# A nanobody against a Vibrio putative quinol monooxygenase

The surface this nanobody covered on its target, a putative quinol monooxygenase from Vibrio, consisted mainly of a hydrophobic helix face and the edge of a neighboring, rather acidic strand. All structures and binding outcomes here were computed from modeled complexes, not measured.

Target sequence: MSEKTLTCVAVFAAREGKAQQLKEILDNLVIHTRKEPGCLSYEVFTSTENNQRFLVNELYKSKADFEYHSNTPYLKALQRELPKLAEEADIRTY

Starting nanobody, numbered sequentially rather than by an antibody scheme: QVQLVESGGGLVQAEGSLRLSCLVSGDSIDNVLMGWYRQAPGKQREFVARIKNAMTFKYADSVRGRFTISKDNSKKTLYLQMGSLQPEDTAVYYCRLEKGGVYWGQGTQVTVSS

The predicted pose of the binder on its target:
């Protein structure tokens, strides 16, 4: 049985002047992602030392549920906007 | 076995644009960390940009807002779109690939005249 949960941590550094726009997109992702039956938690944090930096902490029931999330229209929309809004992005799974 | 060949360098006027290409032979580049570095005469090689996929990338501060890194996995090609070029961008640009080891191309010269 492949019932191991999957943790995803994503870090974004917004381009100058783009932090609010990036934050709004991430907040919208929270709304959509939390409706996924395989999403156990999804939370956005802003760095207290740099308001241009965000961390998203995500937990899924399985690798398959993370793959489902990865192929949603709203995540694909993020991927299209990200080069315009961020100077750094780093996504890791555990 | 993995080989990297850069192209697209040349002489361009300040404020001009160039697109560099790095063709990879011998392996897939899907989810492979690749990047661009540059070296001006008498200086150390410096980081320009790197990309693994659409969700994992970084730019050096010195090229912020002017350069765009991208990758076409089906063509096995890494790109660097350089805009608003300045004389300080003059350098040999190197493609880098990291997969089990580090691979470099031989470089392409970019010269920006004032």
């Amino acid at each position: 049985m492949s019932e191991k949960t999957l943790t995803c941590v994503a870090v974004f550094a917004a381009r100058e002047g783009k932090a609010q726009q990036l934050k709004e997109i991430l907040d919208n992702l929270v709304i959509h992602t939390r409706k996924e039956p395989g999403c156990l938690s999804y939370e956005v944090f802003t760095s207290t030392e740099n308001n241009q930096r965000f961390l998203v902490n995500e937990l899924y029931k399985s690798k398959a549920d993370f793959e489902y999330h990865s192929n949603t229209p709203y995540l694909k929309a993020l991927q299209r906007e990200l080069p315009k809004l961020a100077e750094e992005a780093d996504i890791r799974t555990y | 076995q993995v080989q990297l060949v850069e192209s697209g360098g040349g002489l361009v006027q300040a404020e001009g644009s160039l697109r560099l290409s790095c063709l990879v032979s011998g392996d897939s580049i899907d989810n492979v960390l690749m990047g661009w570095y540059r070296q001006a005469p008498g200086k150390q090689r410096e980081f320009v940009a790197r990309i693994k996929n659409a969700m994992t990338f970084k730019y050096a501060d010195s090229v912020r807002g002017r350069f765009t890194i991208s990758k076409d996995n089906s063509k096995k090609t890494l790109y660097l779109q350089m805009g608003s070029l300045q004389p300080e961008d003059t350098a040999v640009y190197y493609c880098r690939l990291e997969k089990g080891g580090v691979y470099w191309g031989q470089g392409t010269q970019v010269t920006v005249s004032s």

CDR2 made most of the contacts. The binder's Met55 lay among the target's Phe12, Leu78, Gln79, Leu82 and Ile91, while its Phe57 covered Leu82 and Ala86 through Ala89. The backbones of binder residues Phe57 and Tyr59 hydrogen-bonded to those of target residues Ala89 and Glu87, respectively. This design was the first baseline, and a variant replaced the baseline only by outranking it.

## The strand edge and the helix face

Judged against the baseline, Thr56 to Lys left predicted binding about the same. Threonine had hydrogen-bonded to the backbone of the target's Ile91. Lysine traded that for a salt bridge with Asp90 but came close to the positive Arg92, so gain and cost may have canceled. Thr56 stayed.

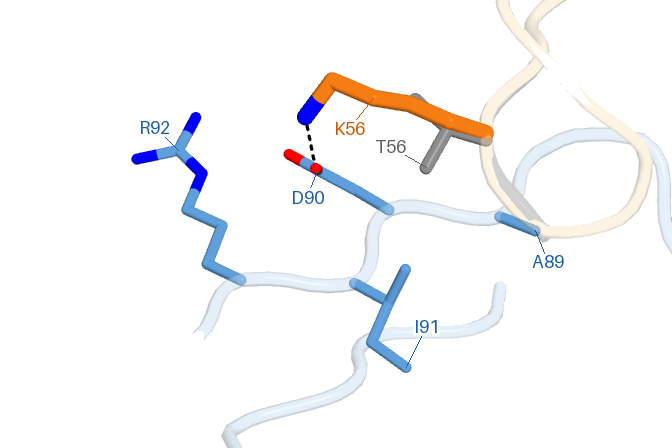
Thr56 to Lys beside target Asp90, Ile91 and Arg92, with the old side chain gray, the new one orange and the target's residues blue. These views use one predicted model apiece and draw its polar contacts as dashes; only those that persist from model to model count as bonds in the text.

The variant combining Val32 to Ala, Met55 to Leu and Thr56 to Ser reduced predicted affinity. Position 32, in CDR1, made no lasting contact either way. Leucine lacked methionine's contacts with the target's Phe12 and Leu82, and serine gave up the Ile91 hydrogen bond, only grazing Ala89 and Asp90. No single mutation could be blamed.

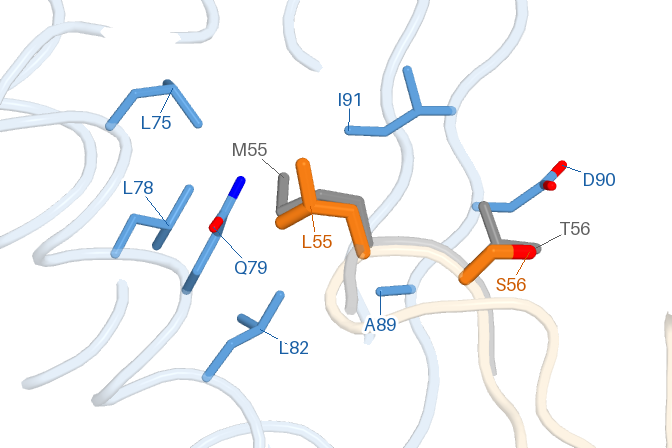
Met55 to Leu and Thr56 to Ser, with target Leu78, Gln79, Leu82 and Ile91.

Met55 to Phe seemed to help in the model. The ring kept methionine's contacts with the target's Leu78, Gln79, Leu82 and Ile91 and reached Leu75, though it missed Phe12 in this pose. Its backbone also hydrogen-bonded to those of Asp90 and Ile91. I would infer that it both suited the greasy patch and seated the loop against the strand. This became the baseline.

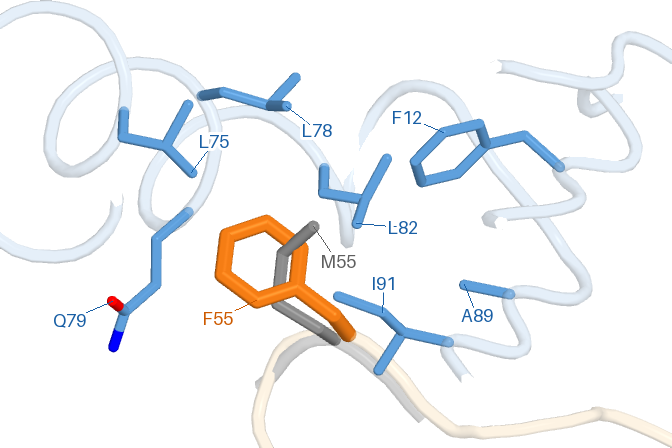
Met55 to Phe among target Phe12, Leu75, Leu78, Leu82 and Ile91.

## Around Glu87 and along CDR2

Tyr59 to Gly greatly weakened predicted binding. Tyrosine had rested against the target's Glu87 and paired with its backbone, whereas the glycine variant had no reliable docking pose. Losing the side chain and loosening the main chain could both have contributed.

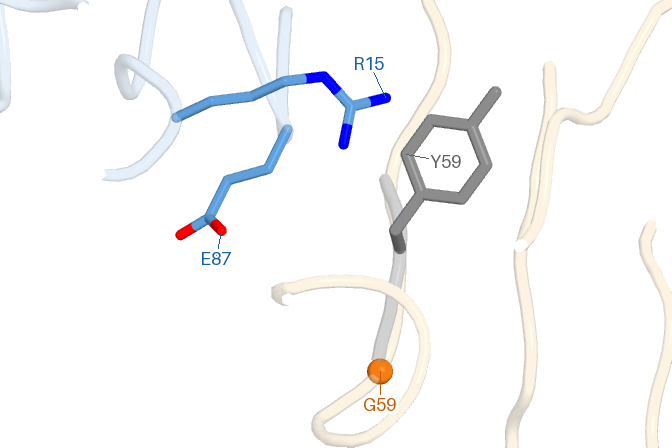
Tyr59 to Gly, laid onto the earlier design's pose, near target Arg15 and Glu87.

Compared with the baseline, Tyr59 to Arg diminished computed binding. Arginine still touched the target's Glu87, but a hydrogen bond to the Ala86 backbone replaced the backbone pairing with Glu87. Its charge also approached the target's Arg15, a plausible source of repulsion.

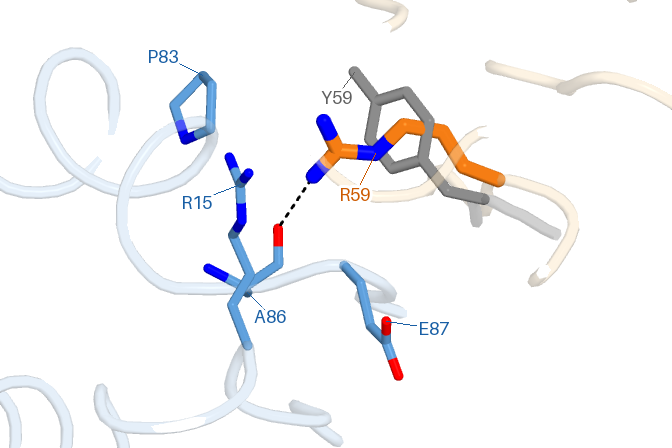
Tyr59 to Arg, with target Arg15, Ala86 and Glu87.

Ala54 to Glu, Phe55 to Leu and Thr56 to Ser together lowered predicted affinity sharply. The original residues had touched the target's Gln79, the hydrophobic patch and the strand at Asp90 and Ile91, respectively. The variant could not be placed with confidence, leaving the cause unresolved.

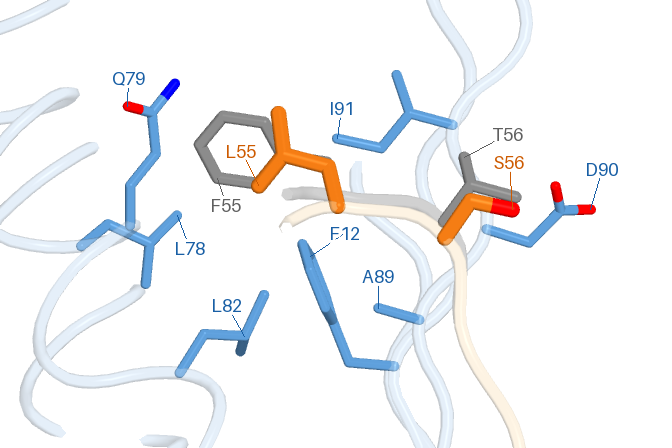
Phe55 to Leu and Thr56 to Ser, with target Leu78, Leu82, Asp90 and Ile91.

Thr56 to Arg appeared to hurt modeled binding. Like lysine earlier, arginine exchanged the hydrogen bond to the target's Ile91 for a salt bridge with Asp90, close to Arg92. These contacts did not explain why it lost ground where lysine had not.

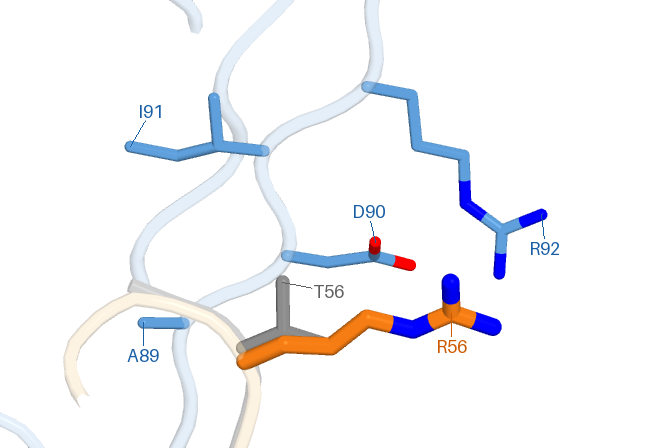
Thr56 to Arg beside target Asp90 and Arg92.

Phe57 to Leu was predicted to weaken binding severely. Phenylalanine had stretched across the target's Leu82 and Ala86 through Ala89, and with leucine no dependable pose emerged. Hydrophobicity alone was apparently insufficient, and the broad, flat ring probably mattered.

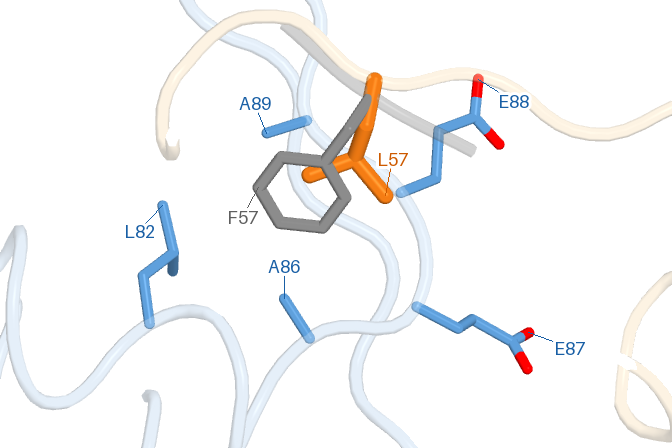
Phe57 to Leu against target Leu82 and Ala86 through Ala89.

Relative to the baseline, Tyr59 to Lys gave much poorer predicted binding. Lysine formed a salt bridge with the target's Glu87 but lost tyrosine's backbone bond and sat near Arg15. Pairing charges with Glu87 evidently did not compensate.

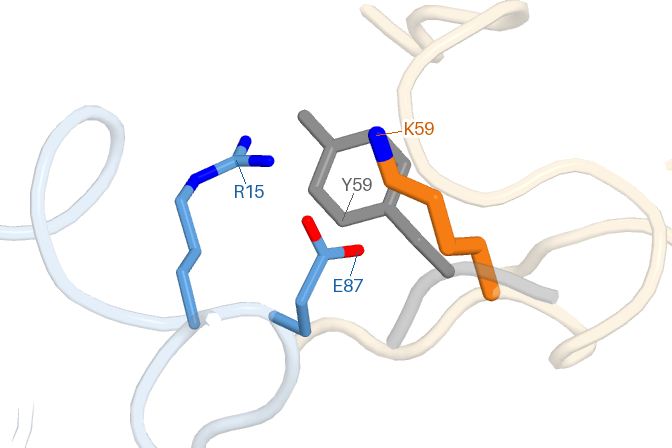
Tyr59 to Lys, with target Arg15 and Glu87.

The variant with Phe55 to Trp, Thr56 to Ala and Tyr59 to Arg suffered a large drop in computed affinity. Tryptophan covered the same target residues as phenylalanine but lost the backbone bond to Asp90, and alanine let go of Asp90 and Ile91. Arginine kept the Glu87 backbone bond and added a salt bridge, yet again lay near Arg15. It had been unfavorable alone, but its share here was unclear.

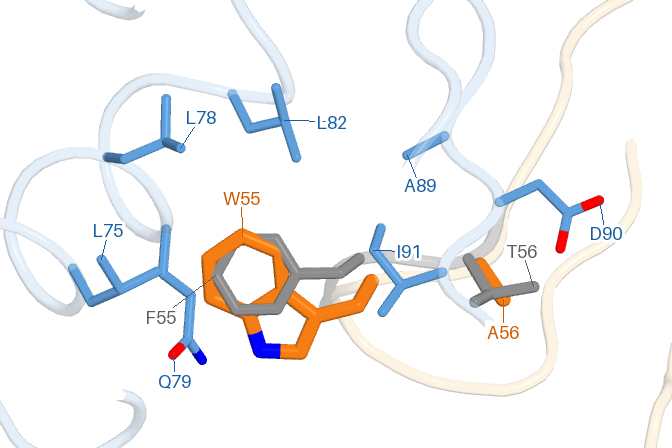
Phe55 to Trp and Thr56 to Ala, with target Leu75, Leu78, Asp90 and Ile91.

Tyr59 to Asn looked beneficial in the prediction. Asparagine preserved the backbone pairing with the target's Glu87 and replaced tyrosine's packing with another hydrogen bond to that residue. The binder's framework joined in: the Gly65 backbone bonded to Glu87, and Thr68 and the Phe67 backbone bonded to Arg15, although Thr56 lost its bond to Ile91. The small, neutral amide may have let the framework settle closer. The baseline now carried Phe55 and Asn59.

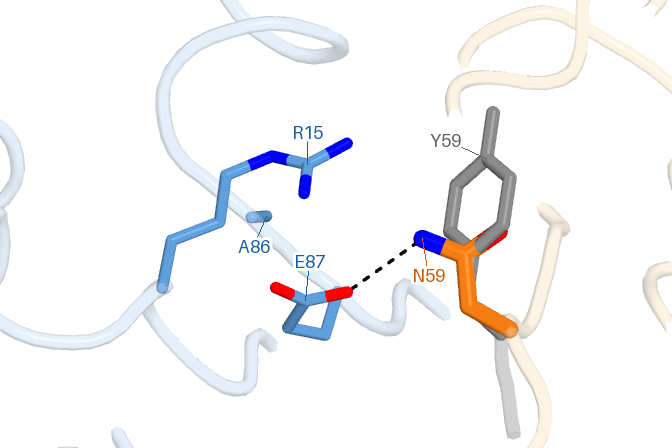
Tyr59 to Asn near target Arg15, Ala86 and Glu87.

## From the Asp90 side to the Arg15 side

Thr56 to Lys, on this new baseline, left predicted binding essentially as it was. Threonine now only brushed the strand, whereas lysine formed a salt bridge with the target's Asp90 and hydrogen-bonded to the Ile91 backbone. Nearby Arg92 may again have offset the gain, and threonine was retained.

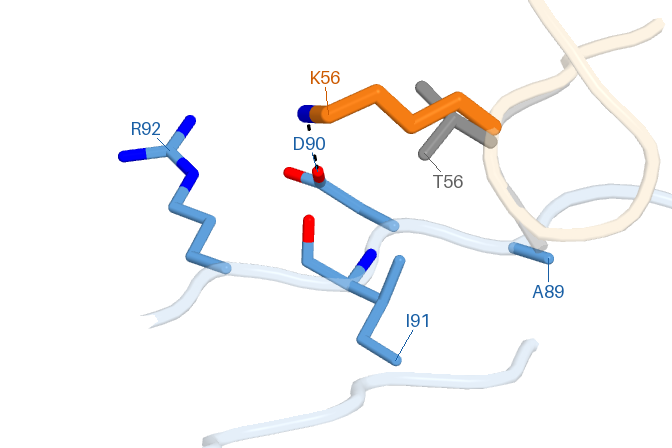
Thr56 to Lys, with target Ala89, Asp90, Ile91 and Arg92.

Against the baseline, Asn53 to Phe, Ala54 to Ser and Asn59 to Arg greatly diminished modeled binding. Asn53 had only skimmed the target's Ile91, Ala54 had touched Gln79, and Asn59 had bonded to Glu87. No trustworthy pose remained. Arg59 was a suspect given its history, but was not isolated here.

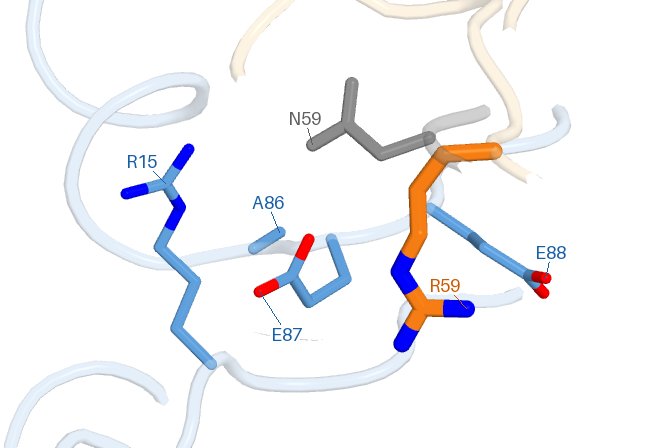
Asn59 to Arg near target Arg15, Glu87 and Glu88.

Combining Phe55 to Asp, Phe57 to Met and Asn59 to Ile cut predicted affinity steeply. The variant found no convincing pose. It had lost both rings, including Phe55, which in this baseline also reached the target's Phe12, and the amide facing Glu87. A carboxylate would suit the hydrophobic patch poorly, though the three effects could not be separated.

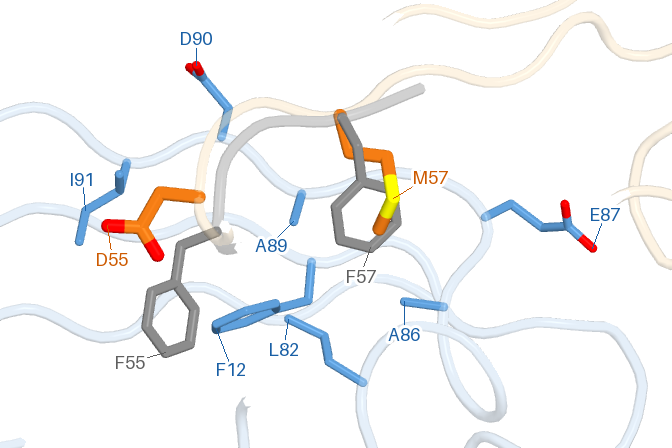
Phe55 to Asp and Phe57 to Met, laid onto the earlier design's pose, with target Phe12, Leu82, Ala89 and Ile91.

Asn59 to Trp seemed to hurt badly in the model. The indole lay against the target's Arg15 and Glu87, and the backbone pairing survived, but the framework bonds from Gly65, Phe67 and Thr68 vanished. The binder's Asp61 also came near the like-charged Glu87. Although Thr56 regained its bond to Ile91, the bulky ring presumably held the framework away.

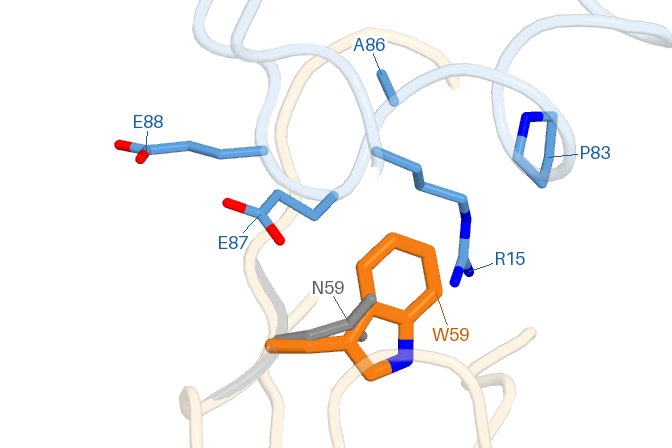
Asn59 to Trp, with target Arg15, Ala86 and Glu87.

Thr56 to Val made no real difference to computed binding. Both side chains barely reached the target's Ala89, Asp90 and Ile91, suggesting that the hydroxyl contributed little in this baseline. The binder's Phe55 lost its backbone bond to Ile91 without evident cost. The baseline stood.

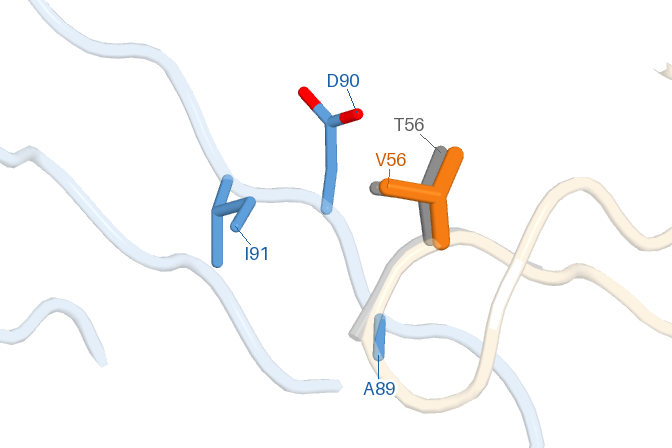
Thr56 to Val beside target Ala89, Asp90 and Ile91.

Measured against the baseline in the model, Ala54 to Pro, Phe55 to Leu and Thr56 to Lys improved predicted binding. Proline kept alanine's contact with the target's Gln79 and may have stiffened the loop. Leucine gave up Phe12, Leu78 and Leu82 but held Leu75, Gln79, Ile91 and the backbone bonds to Asp90 and Ile91. Lysine added its Asp90 salt bridge and Ile91 hydrogen bond, still near Arg92. Lysine alone had been neutral and leucine had appeared in losing variants, so the credit belonged to the combination, which was kept.

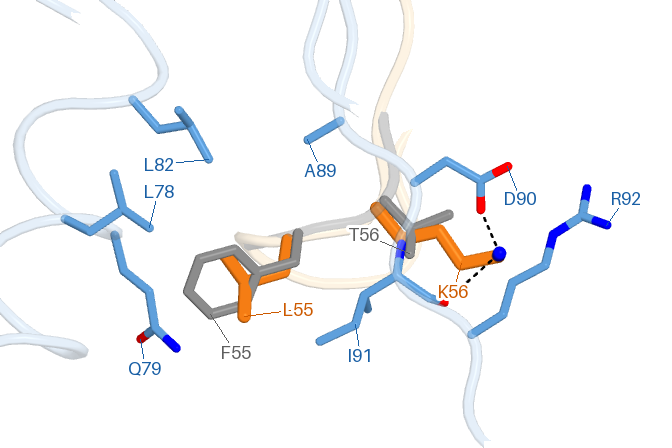
Phe55 to Leu and Thr56 to Lys, with target Gln79, Leu82, Asp90, Ile91 and Arg92.

## The whole interface

That variant was the best overall, with a confidently modeled interface and far stronger predicted binding than the start. It differed from the starting nanobody by Ala54 to Pro, Met55 to Leu, Thr56 to Lys and Tyr59 to Asn.

Final sequence: QVQLVESGGGLVQAEGSLRLSCLVSGDSIDNVLMGWYRQAPGKQREFVARIKNPLKFKNADSVRGRFTISKDNSKKTLYLQMGSLQPEDTAVYYCRLEKGGVYWGQGTQVTVSS

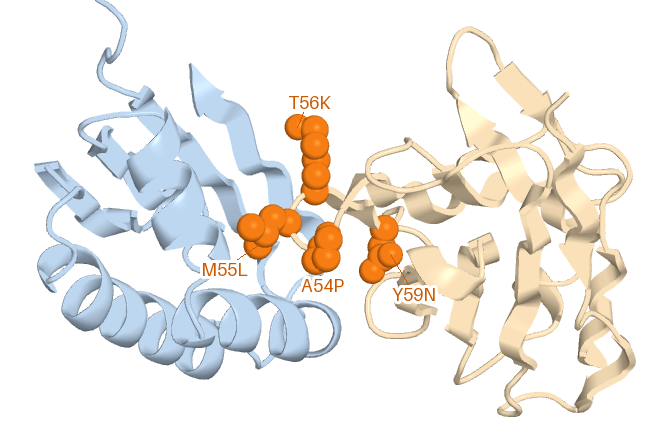
The whole final complex, with the target pale blue, the binder pale orange and side chains differing from the start as orange spheres.

The predictions favored a binder whose CDR2 backbone paired with the target's strand from Glu87 to Ile91, anchored by side chains at 55, 57 and 59. Position 55 wanted a hydrophobic residue facing Leu75 and Ile91: phenylalanine, or leucine in the company of Pro54 and Lys56. Position 57 was best left as phenylalanine. Position 59 favored the small, neutral, polar asparagine, with the adjoining framework bonding to Arg15 and Glu87. Position 56 was more forgiving, accepting threonine, valine or lysine.

The models argued against arginine at 56, leucine at 57, and glycine, tryptophan or a positive charge at 59. They also counseled against relying on salt bridges here, since the target's Glu87 and Asp90 each had an arginine nearby.